An antibody Fv against a MoaD/ThiS family protein

The starting design was an antibody Fv whose heavy chain (HC) met a charged stretch of loops on a MoaD/ThiS family protein from Xylanibacillus composti, while its light chain (LC) lay over a more hydrophobic surface alongside. All structures and binding outcomes here were computed, not measured.

Target: MKVMFSANGKLREALKGDVELYIEASSCSLHDAIRLVGEQLQPGQRDLLLDEDQHTVHQHILLAVNDEMVTEDEWLRDGDRISVLMPMAGG

Starting design: VH: EVQLVESGGGLVQPGGSLRLSCAASGFSIDNGSMSWVRQAPGKGLEWVATINTIRGRKYYLDSVKGRFTISRDSSKNTLYLQMNSLRAEDTAVYYCAPDHFLEGSYWGQGTLVTVSS VL: DIQMTQSPSSLSASVGDRVTITCKASQNVYIVLAWYQQKPGKAPKTLIYLASNLDTGVPSRFSGSGSGTDFTLTISSLQPEDFATYFCLQLYSKPHTFGQGTKVEIK

Numbering runs sequentially along each chain, and residues without an HC or LC label belong to the target. In CDR-H2, HC R55 and HC R57 formed salt bridges with the target's acidic side chains, and HC Y59 hydrogen-bonded to E68. In CDR-H3, HC F101 rested on A64, D67 and M69, and HC L102 on L85. The LC loops covered L62, M69, L85 and P87. Each mutant was compared with its parent, the best design up to that point.

With HC R57Y in place, predicted binding was about the same as the parent's. The arginine had paired with E68 and E74, whereas tyrosine only grazed E68 and R77. Those salt bridges apparently contributed little on balance, and the arginine stayed.

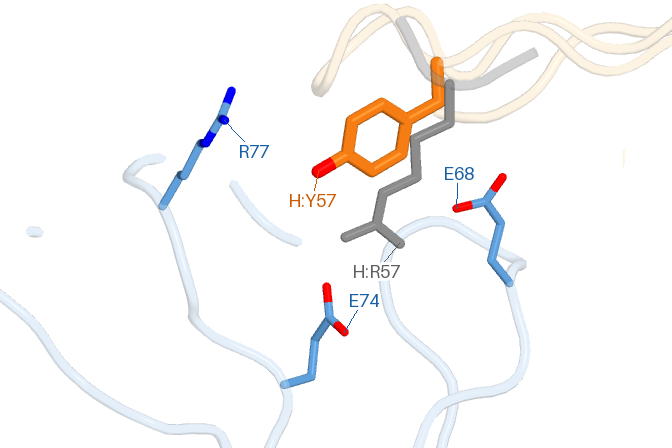
HC R57Y near target E68, E74 and R77, with the old side chain gray, the new one orange and target residues blue. Throughout, dashed lines are the polar contacts of just the one model drawn; the text goes by what most predictions agree on, which may be fewer bonds.

The computed effect of HC I54P on affinity was beneficial. Both isoleucine and proline packed against N66 in a target loop, so the contacts did not explain the gain. This mutant became the parent.

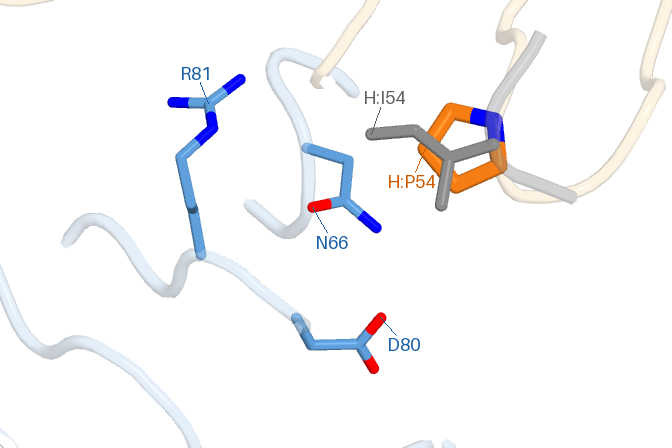
HC I54P with target N66, D80 and R81.

In the model, LC S52V left the binder no better or worse at binding. This CDR-L2 serine had only brushed A89 in the target's tail, and valine made no lasting contact. It was not kept.

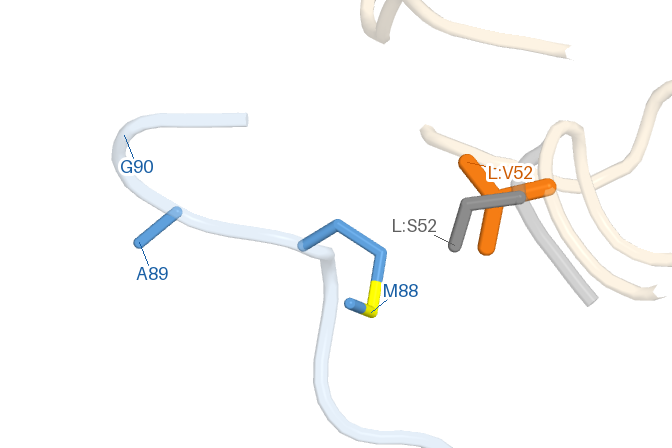
LC S52V with target M88, A89 and G90.

HC R55E with LC L50T yielded a binder predicted to grip less firmly. The arginine had bridged to E74 and D80 and hydrogen-bonded to the W75 backbone; glutamate lost all of this, and threonine scarcely reached L85, where leucine had packed. The pose shifted too. An acid facing acids and a shortened hydrophobic side chain were both plausible causes.

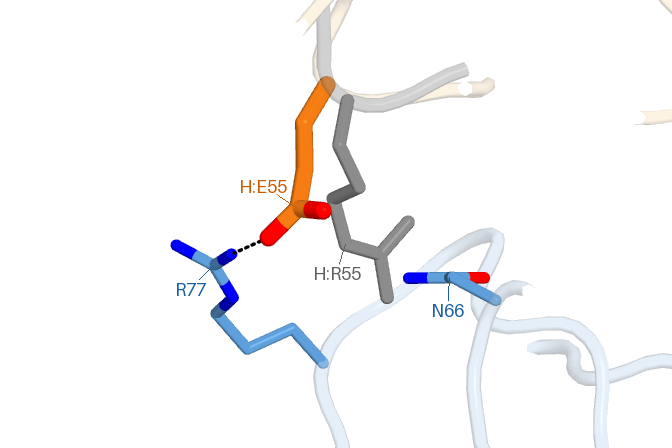
HC R55E with target N66 and R77, the old binder laid onto the new pose.

HC N52K with HC R55E was a predicted step back from the parent. Lysine traded the asparagine's hydrogen bond to the N66 backbone for a salt bridge with E68, while HC R57 lost its own bridges. Glutamate again gave up the arginine's network, making it a shared suspect, though it was never tried alone.

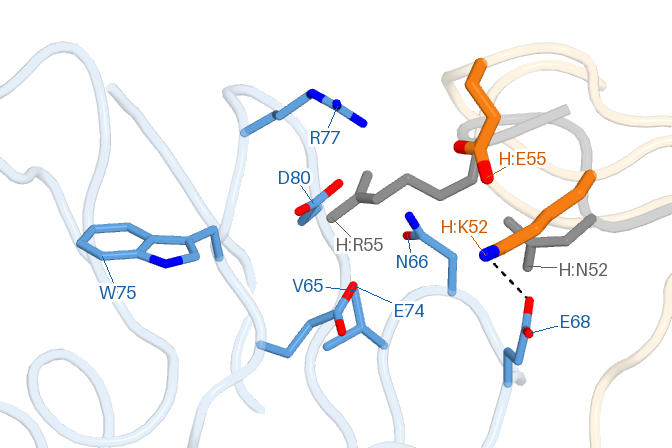
HC N52K and HC R55E with target N66, E68, E74, W75, R77 and D80.

With HC F101L and LC N53T in place, predicted binding was stronger. Leucine kept the phenylalanine's packing on D67 and M69 but released A64 and L85; neither residue at LC 53 made steady contact. The pose shifted, with HC S33 now hydrogen-bonding to D67, HC T53 replacing HC N31 at R81, and HC R55 leaving E74 and W75. The smaller side chain may have allowed this reseating, but neither mutation was isolated. Both were carried forward.

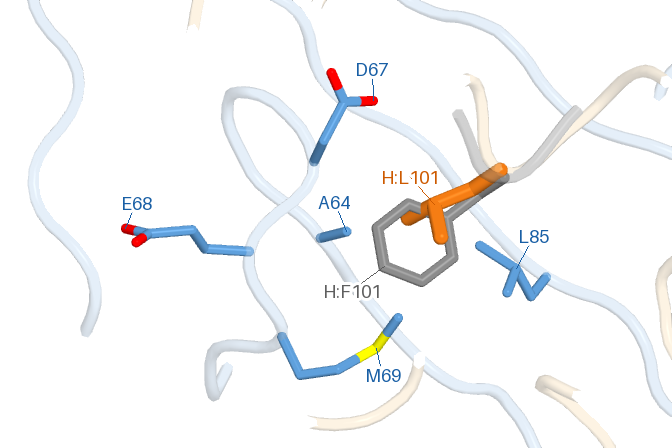
HC F101L with target A64, D67, M69 and L85.

The modelled effect of HC L101M was detrimental. Methionine retained D67 and M69 and reached on to L85, but LC L50 lost its packing there. The longer side chain seemed to displace a neighbor instead of adding to the interface.

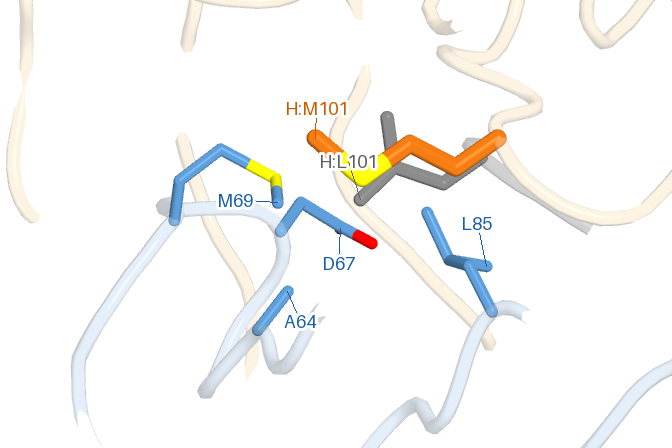
HC L101M with target A64, D67, M69 and L85.

HC N31D appeared to leave predicted binding unchanged. Asparagine and aspartate alike barely reached R81 from CDR-H1, so the added charge found no salt bridge, and the parent stood.

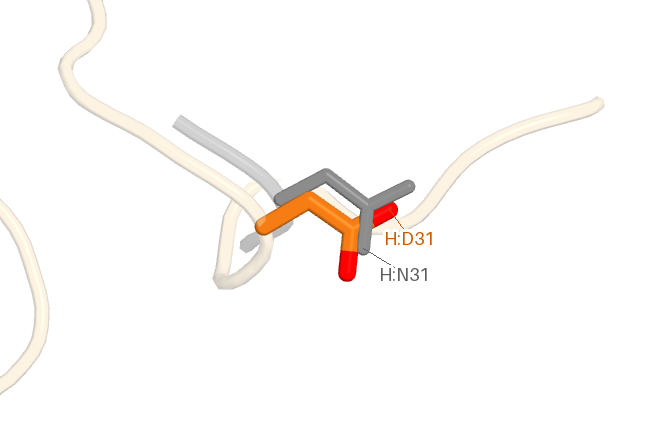
HC N31D, with no target residue close enough to be drawn.

LC Y30Q with LC V32L gave a weaker computed grip. In CDR-L1, glutamine still touched L62, as tyrosine had, and leucine added L85 to the valine's contact with M69. However, HC L101 came off M69 and LC L50 off N8. Either crowding or the missing aromatic ring could have been responsible.

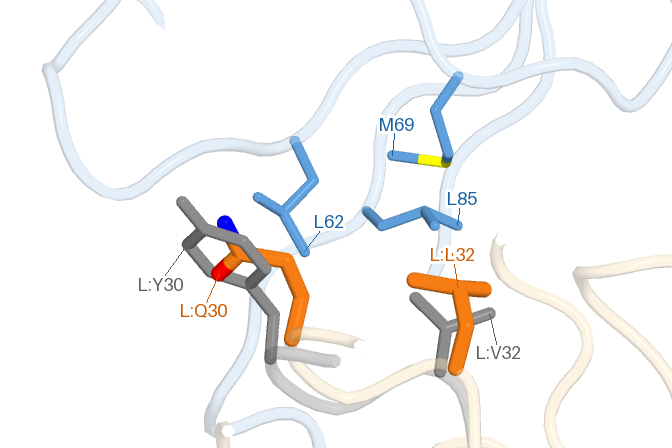
LC Y30Q and LC V32L with target L62, M69 and L85.

HC L101R with LC Y92S was a large predicted regression. The leucine and the CDR-L3 tyrosine had both packed on M69, and the mutant could not be placed on the target with confidence. Replacing that hydrophobic cover with a charge and a small polar group was probably too disruptive.

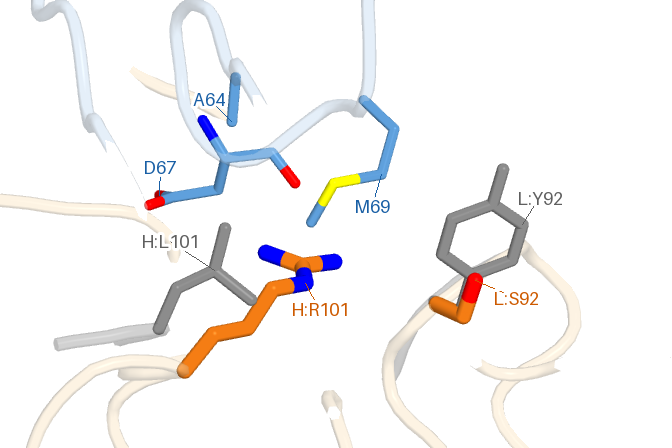
HC L101R and LC Y92S with target A64, D67 and M69, the mutant laid onto the parent's pose.

With HC L102T and LC Y30K in place, binding was predicted to weaken. The leucine had spanned S6, A7, N8, S83 and L85, largely on the target's strands, but threonine reached only S6 and A7. Lysine kept the tyrosine's contact with L62, while HC L101 lost M69. Thinner hydrophobic packing was a likely cause.

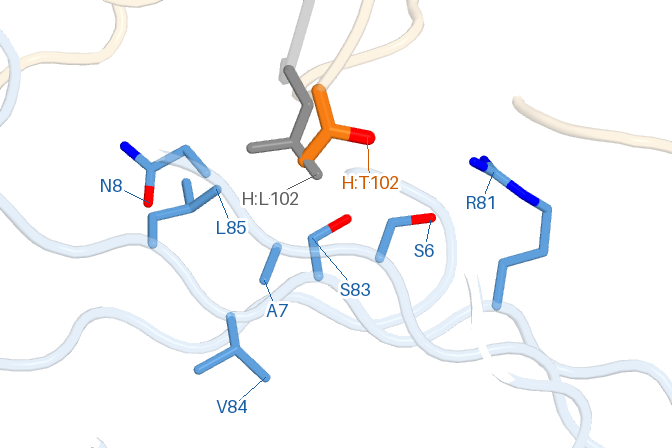
HC L102T with target S6, A7, N8, S83 and L85.

No effect on affinity was expected from LC S52Q. Glutamine packed on M88, which serine had only skimmed, and HC contacts appeared at D80 and R81. The extra contacts brought no evident benefit, so serine remained.

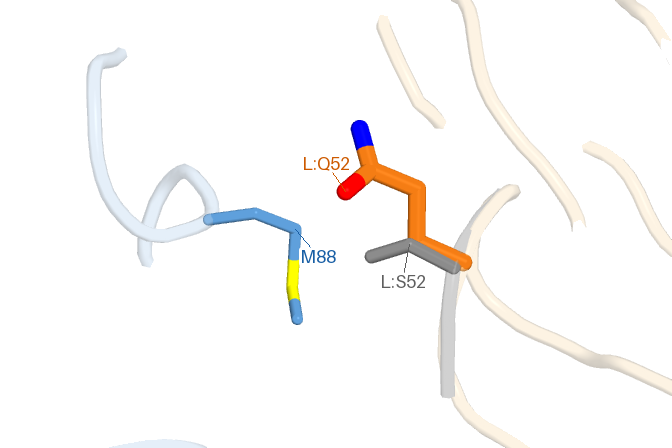
LC S52Q with target M88.

In the model, HC R55K with LC Y92I made a poorer binder. Lysine kept D80 and gained E74 and the W75 backbone, but lost the arginine's packing on R77 and hydrogen bond to the D78 backbone. Isoleucine touched L62 as well as M69. Meanwhile HC S33 left D67 for N66, and HC T53 released R81, so conserving charge and hydrophobicity had not conserved the arrangement.

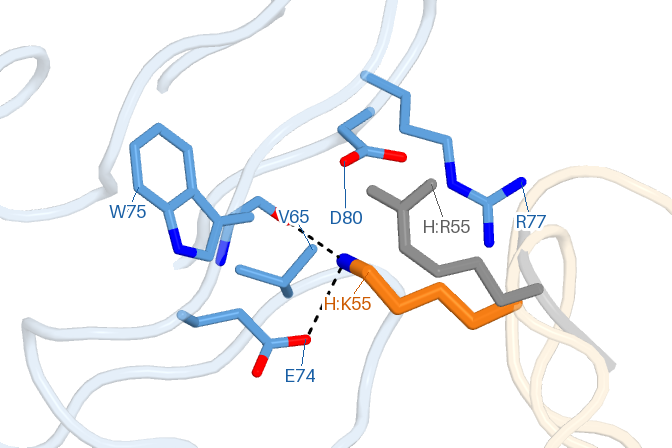
HC R55K with target E74, W75, R77 and D80, the old binder laid onto the new pose.

HC N52E with HC L101K yielded a far weaker predicted grip, and no reliable placement emerged. The asparagine had sat loosely by N66 and E68, and the leucine on D67 and M69. Glutamate may have repelled E68, and a positive charge at HC 101 again accompanied a severe loss, despite the nearby acids.

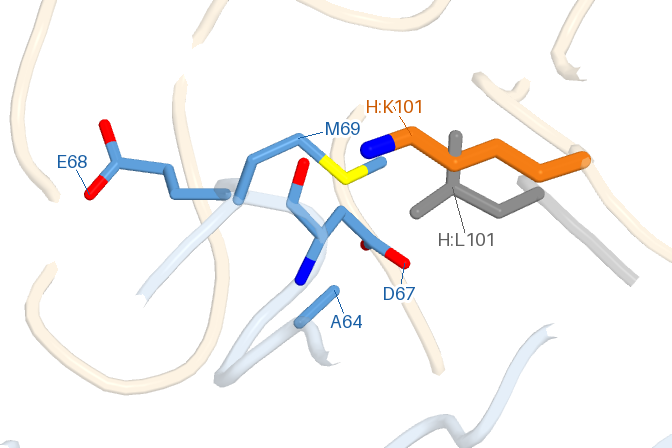
HC L101K with target A64, D67, E68 and M69, the mutant laid onto the parent's pose.

HC P54G came out level with the parent in predicted binding. Proline had by now settled against G79; glycine instead made a backbone hydrogen bond to R77, while the backbone bonds from HC S33 to D67 and HC T53 to R81 were lost. Proline stayed, though its rigidity seemed inessential in this pose.

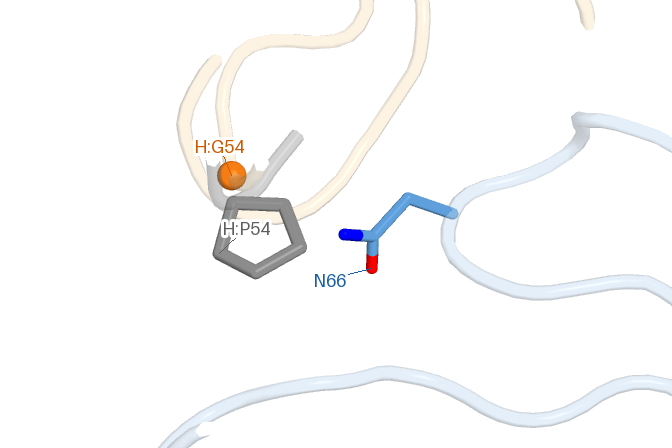
HC P54G with target N66, the old binder laid onto the new pose.

With HC N31L and HC L102P in place, computed binding was much weaker. HC 31 remained marginal near R81, but proline only grazed D67, S83 and L85, forfeiting the leucine's broad packing. That loss, perhaps with a distorted CDR-H3 backbone, was the likelier cause.

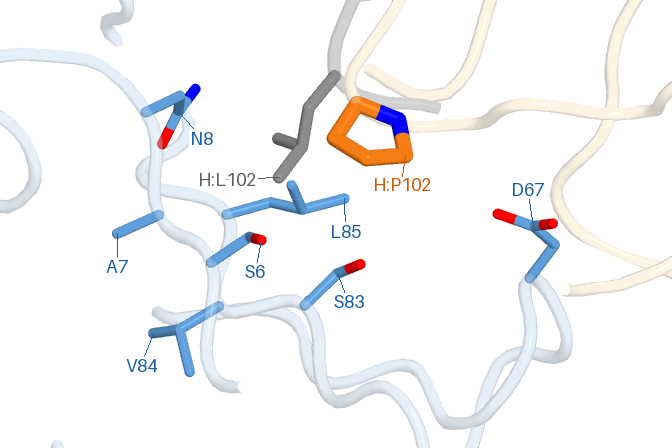
HC L102P with target S6, A7, N8, D67, S83 and L85.

The predicted effect of HC H100S with LC I31F was favorable. Neither residue at HC 100 held a steady contact. Isoleucine had touched only P87, whereas phenylalanine spread across L62, L85, M86 and P87; LC V32 also gained L85, and LC S52 bonded to the M88 backbone. The ring plausibly filled out this hydrophobic surface, although an indirect contribution from HC H100S could not be excluded. Both were kept.

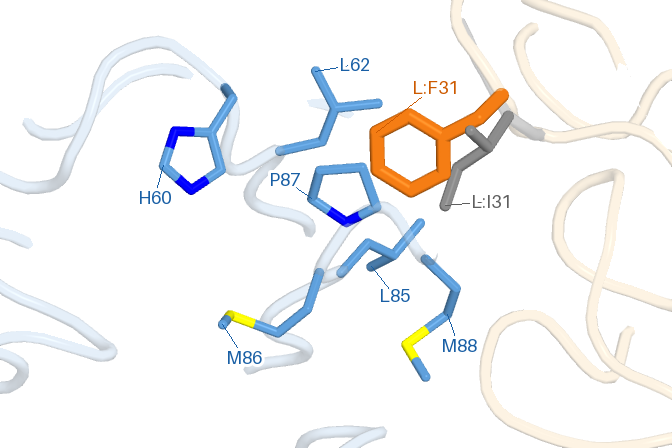
LC I31F with target L62, L85, M86 and P87.

HC L101I with LC Y92I left the binder worse in the model. At HC 101, isoleucine kept D67 but exchanged M69 for L85, while the isoleucine at LC 92 stayed on M69. LC V32 and LC L50 both lost L85, and LC S52 its bond to M88. As with methionine, HC 101 may have intruded on the LC's packing.

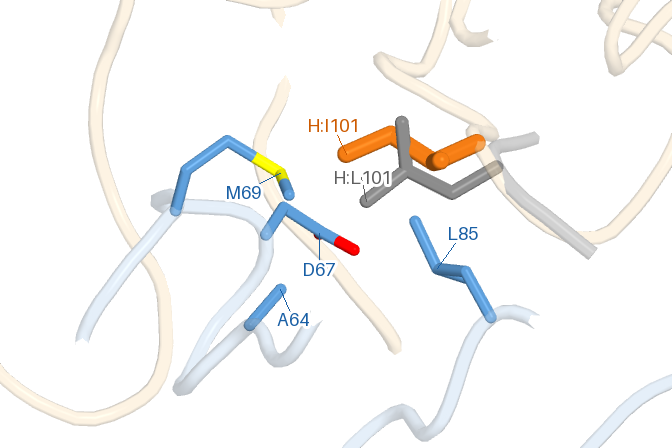
HC L101I with target A64, D67, M69 and L85.

The best design therefore carried HC I54P, HC H100S, HC F101L, LC I31F and LC N53T. It was predicted to bind far better than the start, with a confidently modelled interface.

Final design: VH: EVQLVESGGGLVQPGGSLRLSCAASGFSIDNGSMSWVRQAPGKGLEWVATINTPRGRKYYLDSVKGRFTISRDSSKNTLYLQMNSLRAEDTAVYYCAPDSLLEGSYWGQGTLVTVSS VL: DIQMTQSPSSLSASVGDRVTITCKASQNVYFVLAWYQQKPGKAPKTLIYLASTLDTGVPSRFSGSGSGTDFTLTISSLQPEDFATYFCLQLYSKPHTFGQGTKVEIK

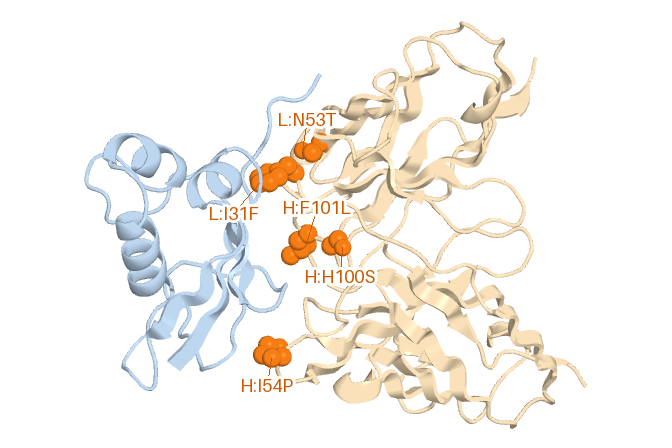
The final complex, with the target pale blue, the binder pale orange and side chains that differ from the start as orange spheres.

The predictions favored well-fitted hydrophobic cover over the target's L62, M69, L85 and P87. That meant leucine at HC 101 on M69, leucine at HC 102 across the strands, and an aromatic ring at LC 31, supported by LC Y30, LC V32, LC L50 and LC Y92. On the polar side, they favored arginine at HC 55 beside D80, in a pose where HC S33 bonded to D67 and HC T53 to R81. HC 31, HC 57 and LC 52 tolerated the single substitutions tried.

Much of this evidence came from paired mutations, so individual roles remained inferences. With that caveat, the models argued against a positive charge at HC 101 or a side chain there that competed for L85, against threonine or proline at HC 102, against glutamate at HC 52 or HC 55, and against giving up the tyrosines at LC 30 and LC 92.